The target is a polyketide cyclase / dehydrase and lipid transport protein from Actinomycetota, possibly just one domain of it.

Target sequence: MSTIQVADQTFVAAQPVRVGAAVAAPNRWRQWWPDLSLEVREDRAEQGIRWAVSGALTGTMEVWLEPALDGVILHYFLHAEPTGAFDSRKVLELNRIRRVAGKKMSFEIKGELEAGRKPGEPVG

Starting nanobody, numbered sequentially along the chain: QVQLVESGGGLVQAGGSLRLSCGASGTIVSLNNMGWYRQASGKQRELVASILINGETIYADSVKGRFTISRDNAKNTVYLQMNSLKPEDTAVYYCKALRRLSGGIEEYWGQGTQVTVSS

Predicted starting complex, target first:
């Protein structure tokens, strides 16, 4: 069991291909995770993306897109160890920081892709 | 091994109510999201309601305002309160749960419970 373990979900009312493209845009990763280096292990397009993680953490990170209703449930997972020495008394805070970062990414994508959508209108 | 058991289905007249329950048994583990799906005869299985790990709920438009999903994490149990039932709600209702394991996602499905709404 990793020291850092994040699992979170956010519903995005948008086509899976649009959500997949937004999360897989490399120019955005530095914004969301400025202290991590991400190597794509598998780009699944509308199903999500998996990365190997290095930098401040060493491990794996994943977005999995579960089709639901008129959009997707965006699942965010991070399983990693702090690189080098860390204060074990701060494990809960380290996990909270990473959970918040993943949620900010998810809400940013949700806000962008749901903008301009009217109630009952097909997702674009 | 996680096993999901649904209960609470049955025959009810239009306008009536039913409450479905789904309990998870077996190895005690934290489950991610849980939800209810339904399949009417000759139709594809569709999501009815889901409750996410943070407590957020999502509903199909056809049941919004009539159905309420809730969860008791201590009992690993999810509920679906079904009010103002209509004949088109007739279906087999299935419980679904997800579990994140090292290296993957496991999906668990119940056996289903029949809900029949007569006019």
């Amino acid at each position: 069991m990793s020291t850092i373990q994040v699992a979170d979900q956010t519903f995005v009312a948008a086509q899976p291909v649009r959500v997949g493209a937004a999360v897989a845009a490399p120019n955005r990763w530095r914004q969301w995770w400025p202290d991590l280096s991400l190597e794509v292990r598998e780009d699944r397009a509308e199903q999500g993306i998996r990365w190997a993680v290095s930098g401040a953490l060493t491990g794996t990170m994943e977005v999995w897109l579960e089709p639901a209703l008129d959009g997707v449930i965006l699942h965010y997972f991070l399983h990693a160890e702090p690189t080098g020495a860390f204060d074990s008394r701060k494990v809960l805070e380290l996990n909270r920081i990473r959970r918040v970062a993943g949620k900010k990414m998810s809400f940013e994508i949700k806000g962008e892709l749901e903008a301009g959508r009217k109630p009952g209108e097909p997702v674009g | 091994q996680v096993q999901l058991v649904e209960s609470g289905g049955g025959l009810v007249q239009a306008g009536g109510s039913l409450r479905l329950s789904c309990g998870a048994s077996g190895t005690i583990v934290s489950l991610n999201n849980m939800g209810w799906y339904r399949q009417a005869s000759g139709k594809q299985r569709e999501l009815v309601a889901s409750i996410l790990i943070n407590g957020e709920t999502i509903y199909a438009d056809s049941v919004k305002g009539r159905f309420t999903i809730s969860r008791d994490n201590a009992k690993n149990t999810v509920y679906l309160q079904m009010n103002s039932l209509k004949p088109e709600d007739t279906a087999v209702y299935y419980c679904k749960a997800l579990r994140r394991l090292s290296g993957g996602i496991e999906e668990y499905w119940g056996q289903g419970t029949q809900v029949t709404v007569s006019s």

Every structure and binding outcome here is a computed prediction, and none has been measured.

## Step 1: Gly103Tyr

Gly103Tyr, in the binder's CDR3 loop, is predicted to bind worse than the starting design. The glycine only grazes target Arg50, and the tyrosine variant cannot be placed reliably on the target. A large ring may be hard to accommodate in the loop as it stands.

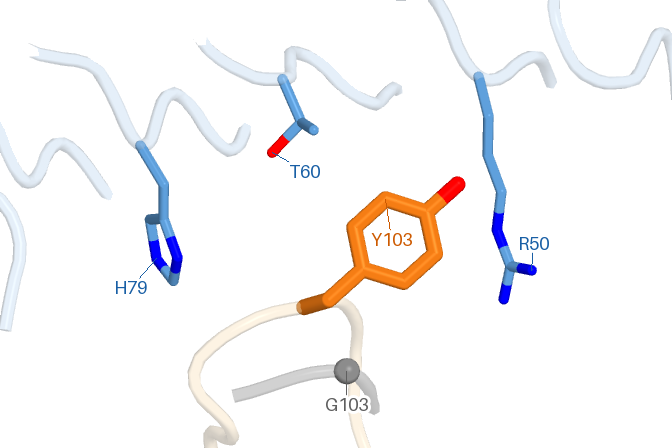
Gly103Tyr near target Arg50, Thr60 and His79, with the old side chain in gray, the new one in orange and target residues in blue. Each close-up shows one of several predicted models, with close polar atoms joined by dashes; the description keeps to bonds found in a majority of the models.

## Step 2: Arg100Leu

The calculation strongly disfavors Arg100Leu, also in CDR3. The arginine forms a salt bridge with target Glu62 and rests against target Phe77. Leucine is shorter and offers neither charge nor hydrogen bonds, which may be why no dependable binding arrangement emerges.

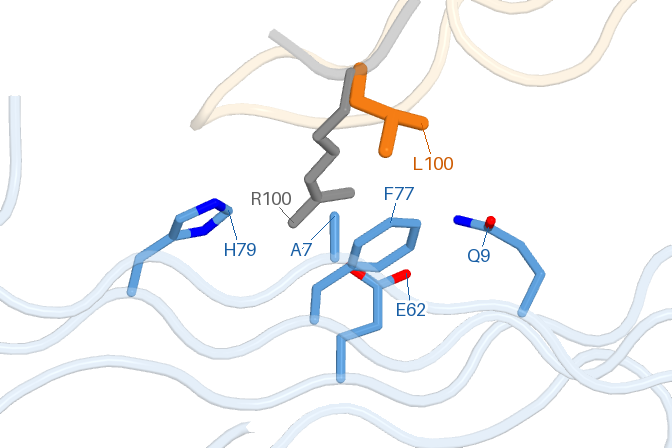
Arg100Leu with target Glu62, Phe77 and His79.

## Step 3: Tyr59Phe

Tyr59Phe, in CDR2, ranks worse. The tyrosine only brushes target Leu69, yet removing its hydroxyl leaves the modelled complex uncertain. So marginal a contact does not explain the result.

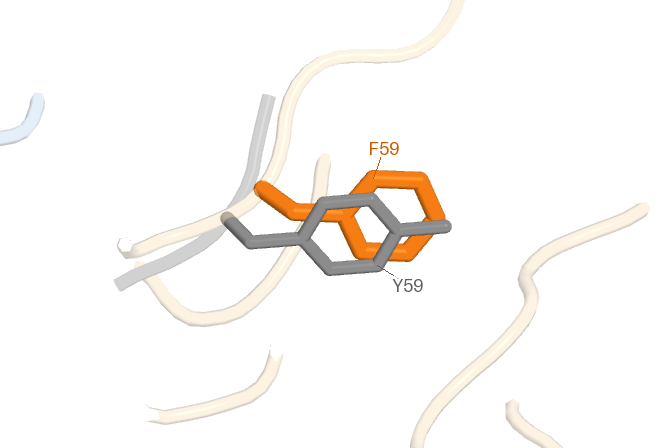
Tyr59Phe, with no target residue close enough to be drawn.

## Step 4: Leu98Gln

Leu98Gln comes out far behind in the prediction. This CDR3 leucine lies against target Trp64, and the glutamine variant finds no convincing placement. A polar amide is probably a poor substitute for hydrocarbon against the tryptophan ring. The starting design is still the current lead.

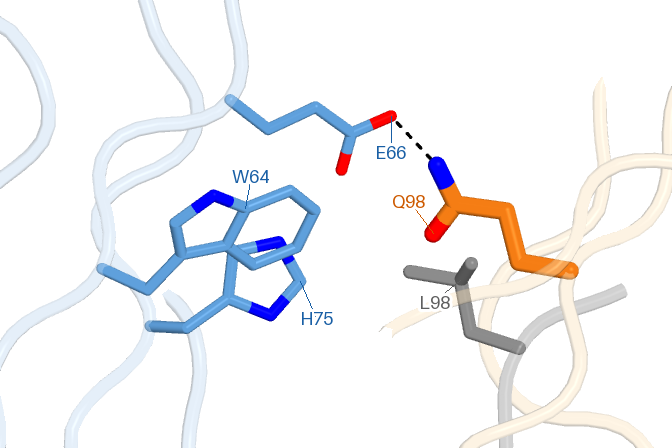
Leu98Gln beside target Trp64, Glu66 and His75.

## Step 5: Tyr59Ser

Tyr59Ser is predicted to bind better and becomes the current lead. Like tyrosine, serine makes only glancing contact with target Leu69. Elsewhere, binder Ile53 gains contact with target Asp8, while binder Leu47 loses target Ala68. A small polar residue may let the nanobody settle differently, though the contacts give no clear cause.

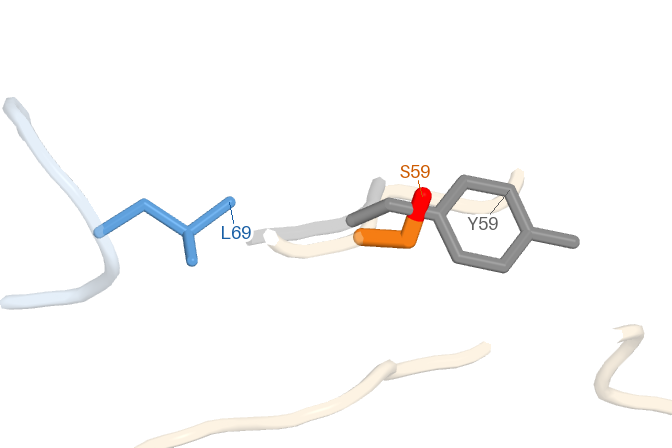
Tyr59Ser next to target Leu69.

## Step 6: Arg100Leu

Tried with Ser59 in place, Arg100Leu again ranks far worse. The arginine's salt bridge to target Glu62 and its contact with Phe77 give way to an unreliable model. The change at binder position 59 does not make leucine tolerable here.

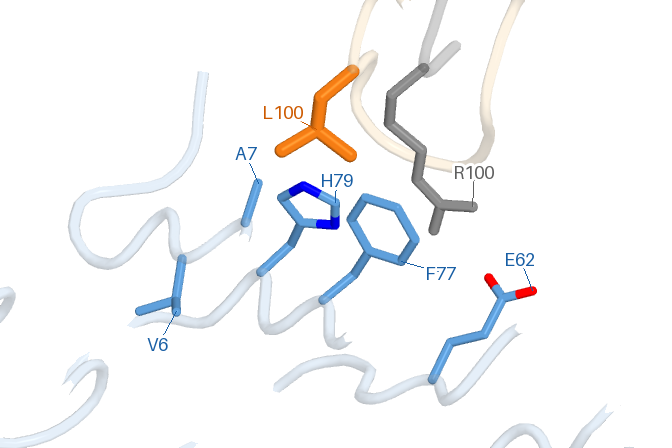
Arg100Leu among target Ala7, Glu62, Phe77 and His79.

## Step 7: Arg100Tyr

Arg100Tyr is strongly favored by the calculation and joins Ser59 in the current lead. The salt bridge to target Glu62 goes, but the tyrosine nestles against target Ala7, His75 and Phe77 and hydrogen-bonds to Gln9 and His75. A broad ring with a polar tip seems to suit this partly aromatic, partly polar patch of strands.

Other contacts shift too. Binder Tyr37 replaces Asn33 as a hydrogen-bond partner of target Glu66, while binder Ile53 and Ser102 reach target Ala7 and His79, respectively.

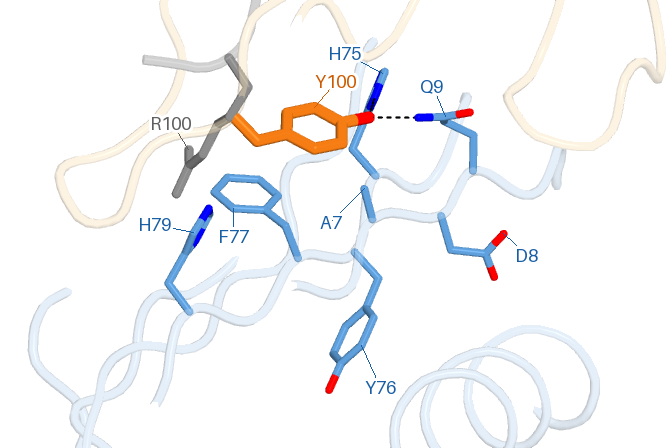
Arg100Tyr with target Ala7, Gln9, His75 and Phe77.

## Step 8: Leu98Val

With Leu98Val, the design ranks worse. Valine still touches target Trp64, but despite some gains elsewhere, binder Tyr100 loses its hydrogen bond to target Gln9 and binder Gly103 its backbone bond to target Arg50. The shorter side chain may shift how CDR3 sits. Taken with the glutamine result, this suggests that both length and hydrophobicity matter.

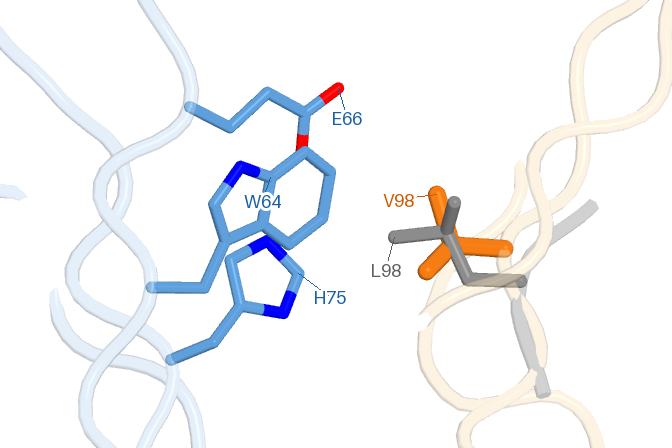
Leu98Val beside target Trp64, Glu66 and His75.

## Step 9: Ile58Leu

Ile58Leu, in CDR2, leaves predicted binding about the same. Isoleucine sits against target Phe11, Leu69 and Ile73, and leucine keeps Phe11 and Ile73 while letting go of Leu69. This greasy patch appears to accept either shape. The current lead retains Ile58.

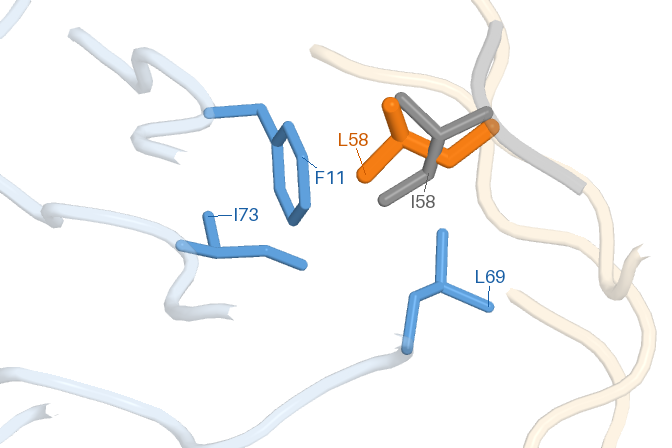
Ile58Leu against target Phe11, Leu69 and Ile73.

## Step 10: Asn33Asp

Asn33Asp, in CDR1, is predicted to bind far worse. The asparagine now only skims target Gln9 and His75, yet the aspartate variant has no trustworthy placement. Target Glu66, the asparagine's earlier hydrogen-bond partner, is nearby and could repel the added negative charge.

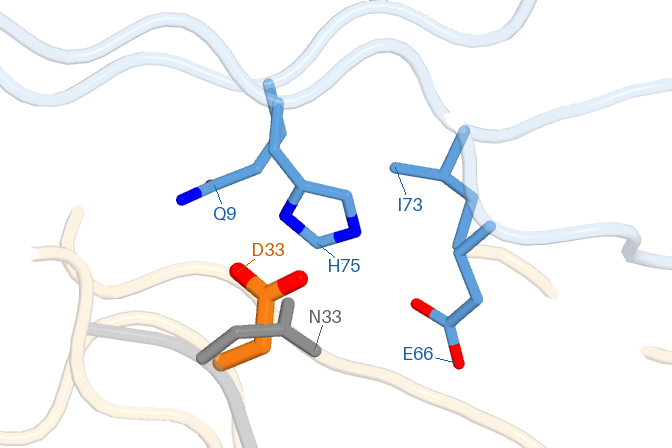
Asn33Asp, laid onto the earlier design's pose, near target Gln9, Glu66 and His75.

## Step 11: Gly104Leu

The prediction puts Gly104Leu far behind. This CDR3 glycine lightly touches target Arg50, Glu62 and Phe77, whereas leucine holds no consistent contact. Binder Tyr100 trades target Ala7 and its Gln9 hydrogen bond for Glu62 and His79, and binder Tyr37 loses target Glu66. Glycine's small size or backbone freedom probably helps the loop position Tyr100.

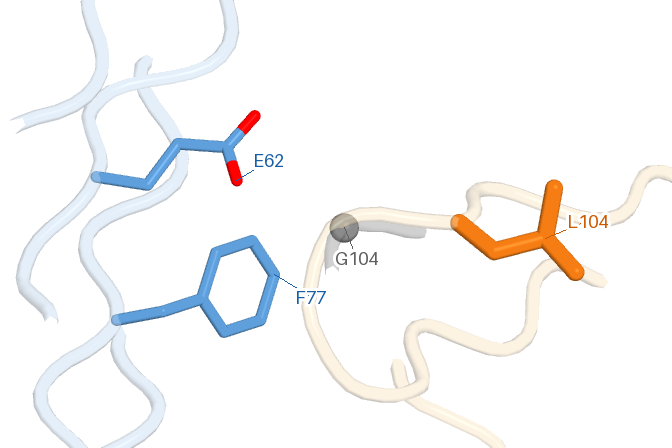
Gly104Leu near target Glu62 and Phe77.

## Step 12: Glu107Tyr

Glu107Tyr, late in CDR3, is disfavored by the calculation. The glutamate hardly meets target Trp64, while the tyrosine lies against it. The contacts do not account for the decline, a reminder that added contact need not improve a design.

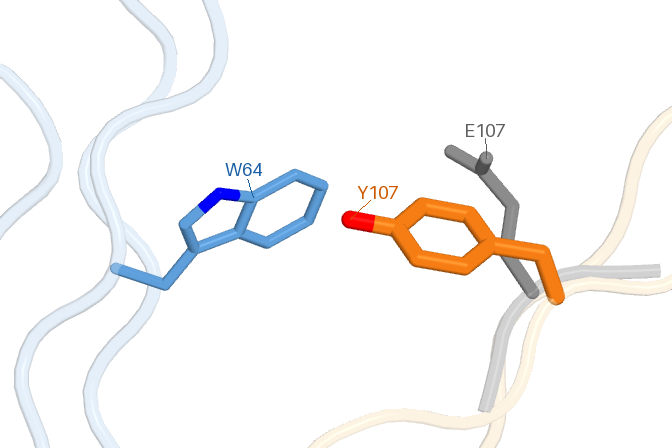
Glu107Tyr beside target Trp64.

## Step 13: Tyr100Glu

Tyr100Glu ranks worse than the current lead. Glutamate keeps target Phe77 and picks up contact and a hydrogen bond with His79, but gives up the tyrosine's hold on Ala7, Gln9 and His75. Binder Asn33 gains hydrogen bonds to target Gln9 and Glu66 as binder Asn32 and Tyr37 lose theirs. The new polar contacts apparently make up for only part of what the ring provided.

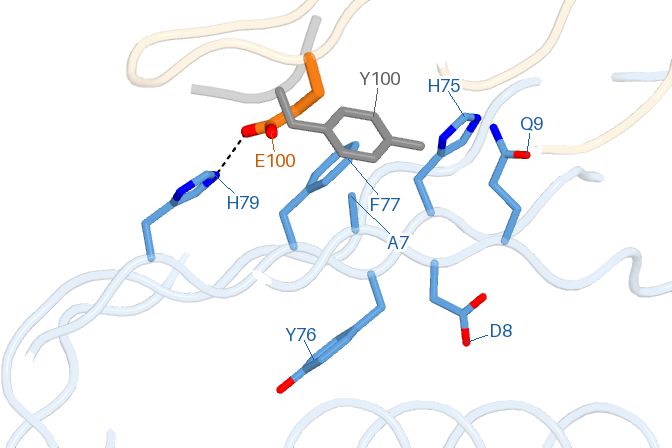
Tyr100Glu among target Ala7, Gln9, His75, Phe77 and His79.

## Step 14: Tyr100His

Tyr100His is predicted to bind far worse. Histidine touches target Phe77 and hydrogen-bonds to Glu62, but lacks the tyrosine's contacts with Ala7, Gln9 and His75. The bond from binder Tyr37 to target Glu66 also disappears. A polar ring alone seems insufficient, perhaps because it lacks tyrosine's reach.

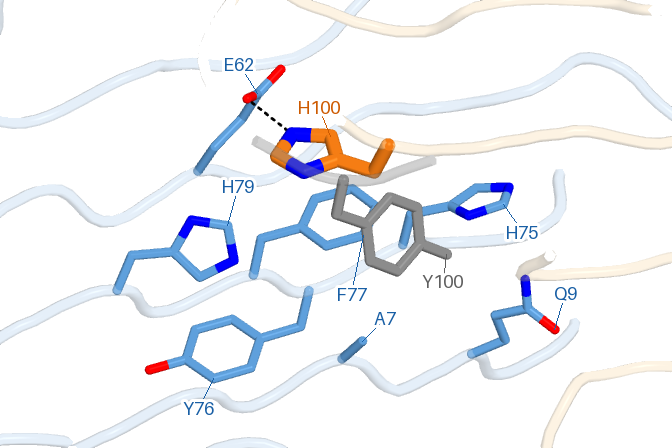
Tyr100His with target Gln9, Glu62, His75 and Phe77.

## Step 15: Gly103Tyr

On the design carrying Ser59 and Tyr100, Gly103Tyr comes out ahead and becomes the current lead. The glycine offered a backbone hydrogen bond to target Arg50. Tyrosine instead spreads against target Arg41, Arg50, Trp51 and Thr60 and hydrogen-bonds to the Trp51 backbone. Its neighbors, binder Leu101 and Gly104, gain backbone bonds to target His79 and Glu62, respectively.

Aromatic rings often sit well against arginine side chains, yet this same mutation was disfavored in step 1. The intervening changes may have positioned the loop so that the ring can use this surface.

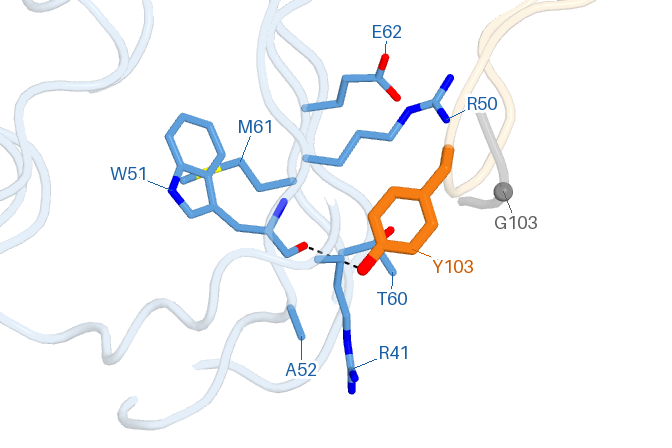
Gly103Tyr against target Arg41, Arg50, Trp51 and Thr60.

## Step 16: Asn54Asp

The calculation strongly disfavors Asn54Asp, in CDR2. Asparagine only just reaches Lys103 on a target helix, and aspartate forms a salt bridge with it. However, binder Tyr37, Ile53 and Leu101 lose their links to target Glu66, Ala7 and His79, respectively. The new pairing may draw the binder away from a better overall fit.

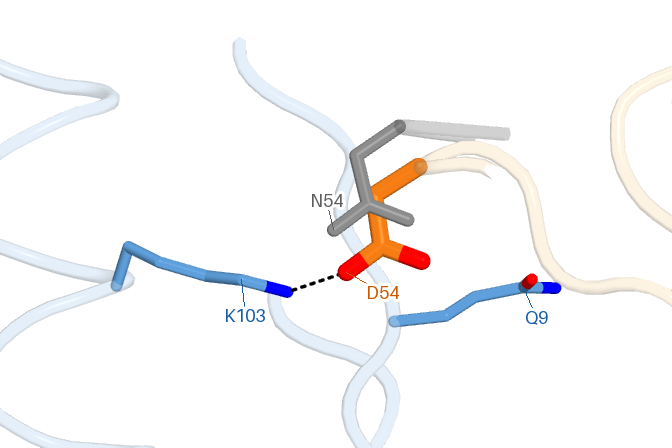
Asn54Asp near target Gln9 and Lys103.

## Step 17: Tyr100Leu

Tyr100Leu falls far behind in the prediction. The tyrosine's contacts with target Ala7, Gln9, His75 and Phe77 give way to a complex that cannot be modelled with confidence. As in steps 2 and 6, a purely aliphatic side chain seems ill suited to this partly polar site.

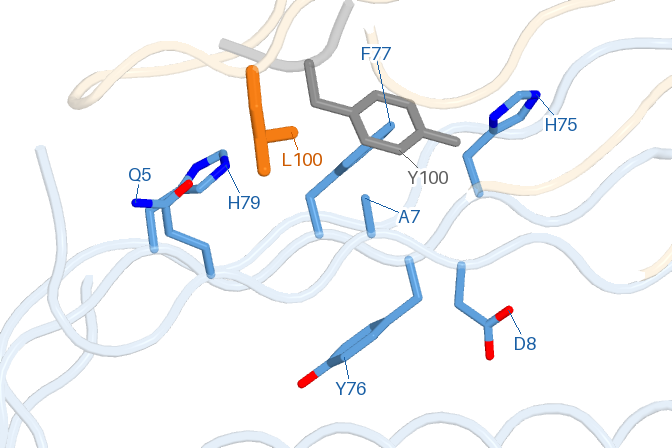
Tyr100Leu among target Ala7, His75 and Phe77.

## Step 18: Ser102Asp

Ser102Asp, in CDR3, ranks about level with the current lead and is not carried forward. Both residues rest on target Thr60 and hydrogen-bond to it through their backbone. Aspartate adds a hydrogen bond to target His79, whose benefit may be offset by the cost of pulling water off a charged group.

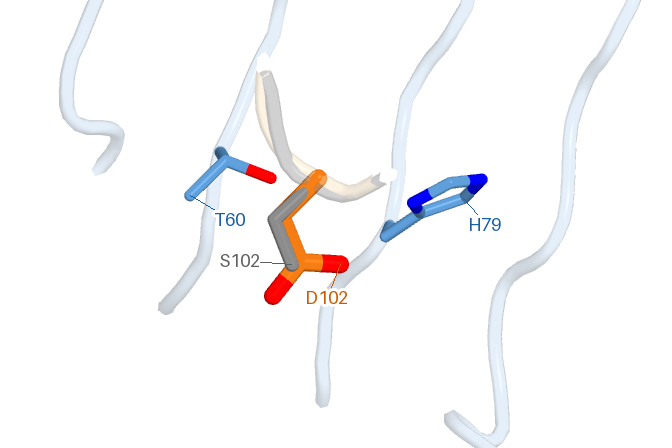
Ser102Asp beside target Thr60 and His79.

## What the predictions favor

The best design overall carries Tyr59Ser/Arg100Tyr/Gly103Tyr. It is predicted to bind far better than the starting nanobody, and its interface is modelled with confidence.

Final sequence: QVQLVESGGGLVQAGGSLRLSCGASGTIVSLNNMGWYRQASGKQRELVASILINGETISADSVKGRFTISRDNAKNTVYLQMNSLKPEDTAVYYCKALRYLSYGIEEYWGQGTQVTVSS

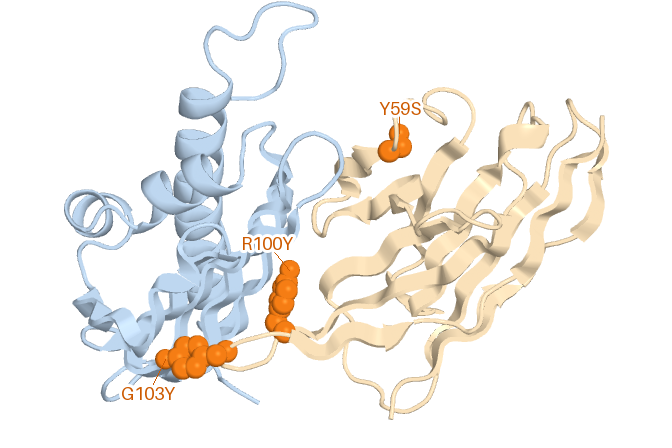
The final complex, with the target in pale blue, the binder in pale orange and side chains that differ from the start as orange spheres.

The predictions favor a binder that lays CDR3 across the target's strands. Binder position 100 does best with tyrosine, which combines ring contact at target Ala7, His75 and Phe77 with hydrogen bonds to Gln9 and His75. With Ser59 and Tyr100 present, tyrosine at binder position 103 extends the interface to target Arg41, Arg50 and Trp51. Leucine is preferred at binder position 98, against target Trp64, and glycine at 104. Position 58 takes isoleucine or leucine against target Phe11 and Ile73, while 59 prefers serine for reasons that remain unclear.

Other contacts in the final model were not tested by mutation. Binder Tyr37 and Lys96 hold target Glu66, while the hydrophobic binder residues Leu47, Leu52, Ile53 and Ile105 cover parts of the target around Leu69, Ile73, Gln9 and Trp64.

On the binder, the calculations argue against leucine, histidine or glutamate at 100, glutamine or valine at 98, leucine at 104, phenylalanine at 59, tyrosine at 107 and aspartate at 33 or 54. They also warn against gaining a local salt bridge or ring contact without checking the fit of the whole interface.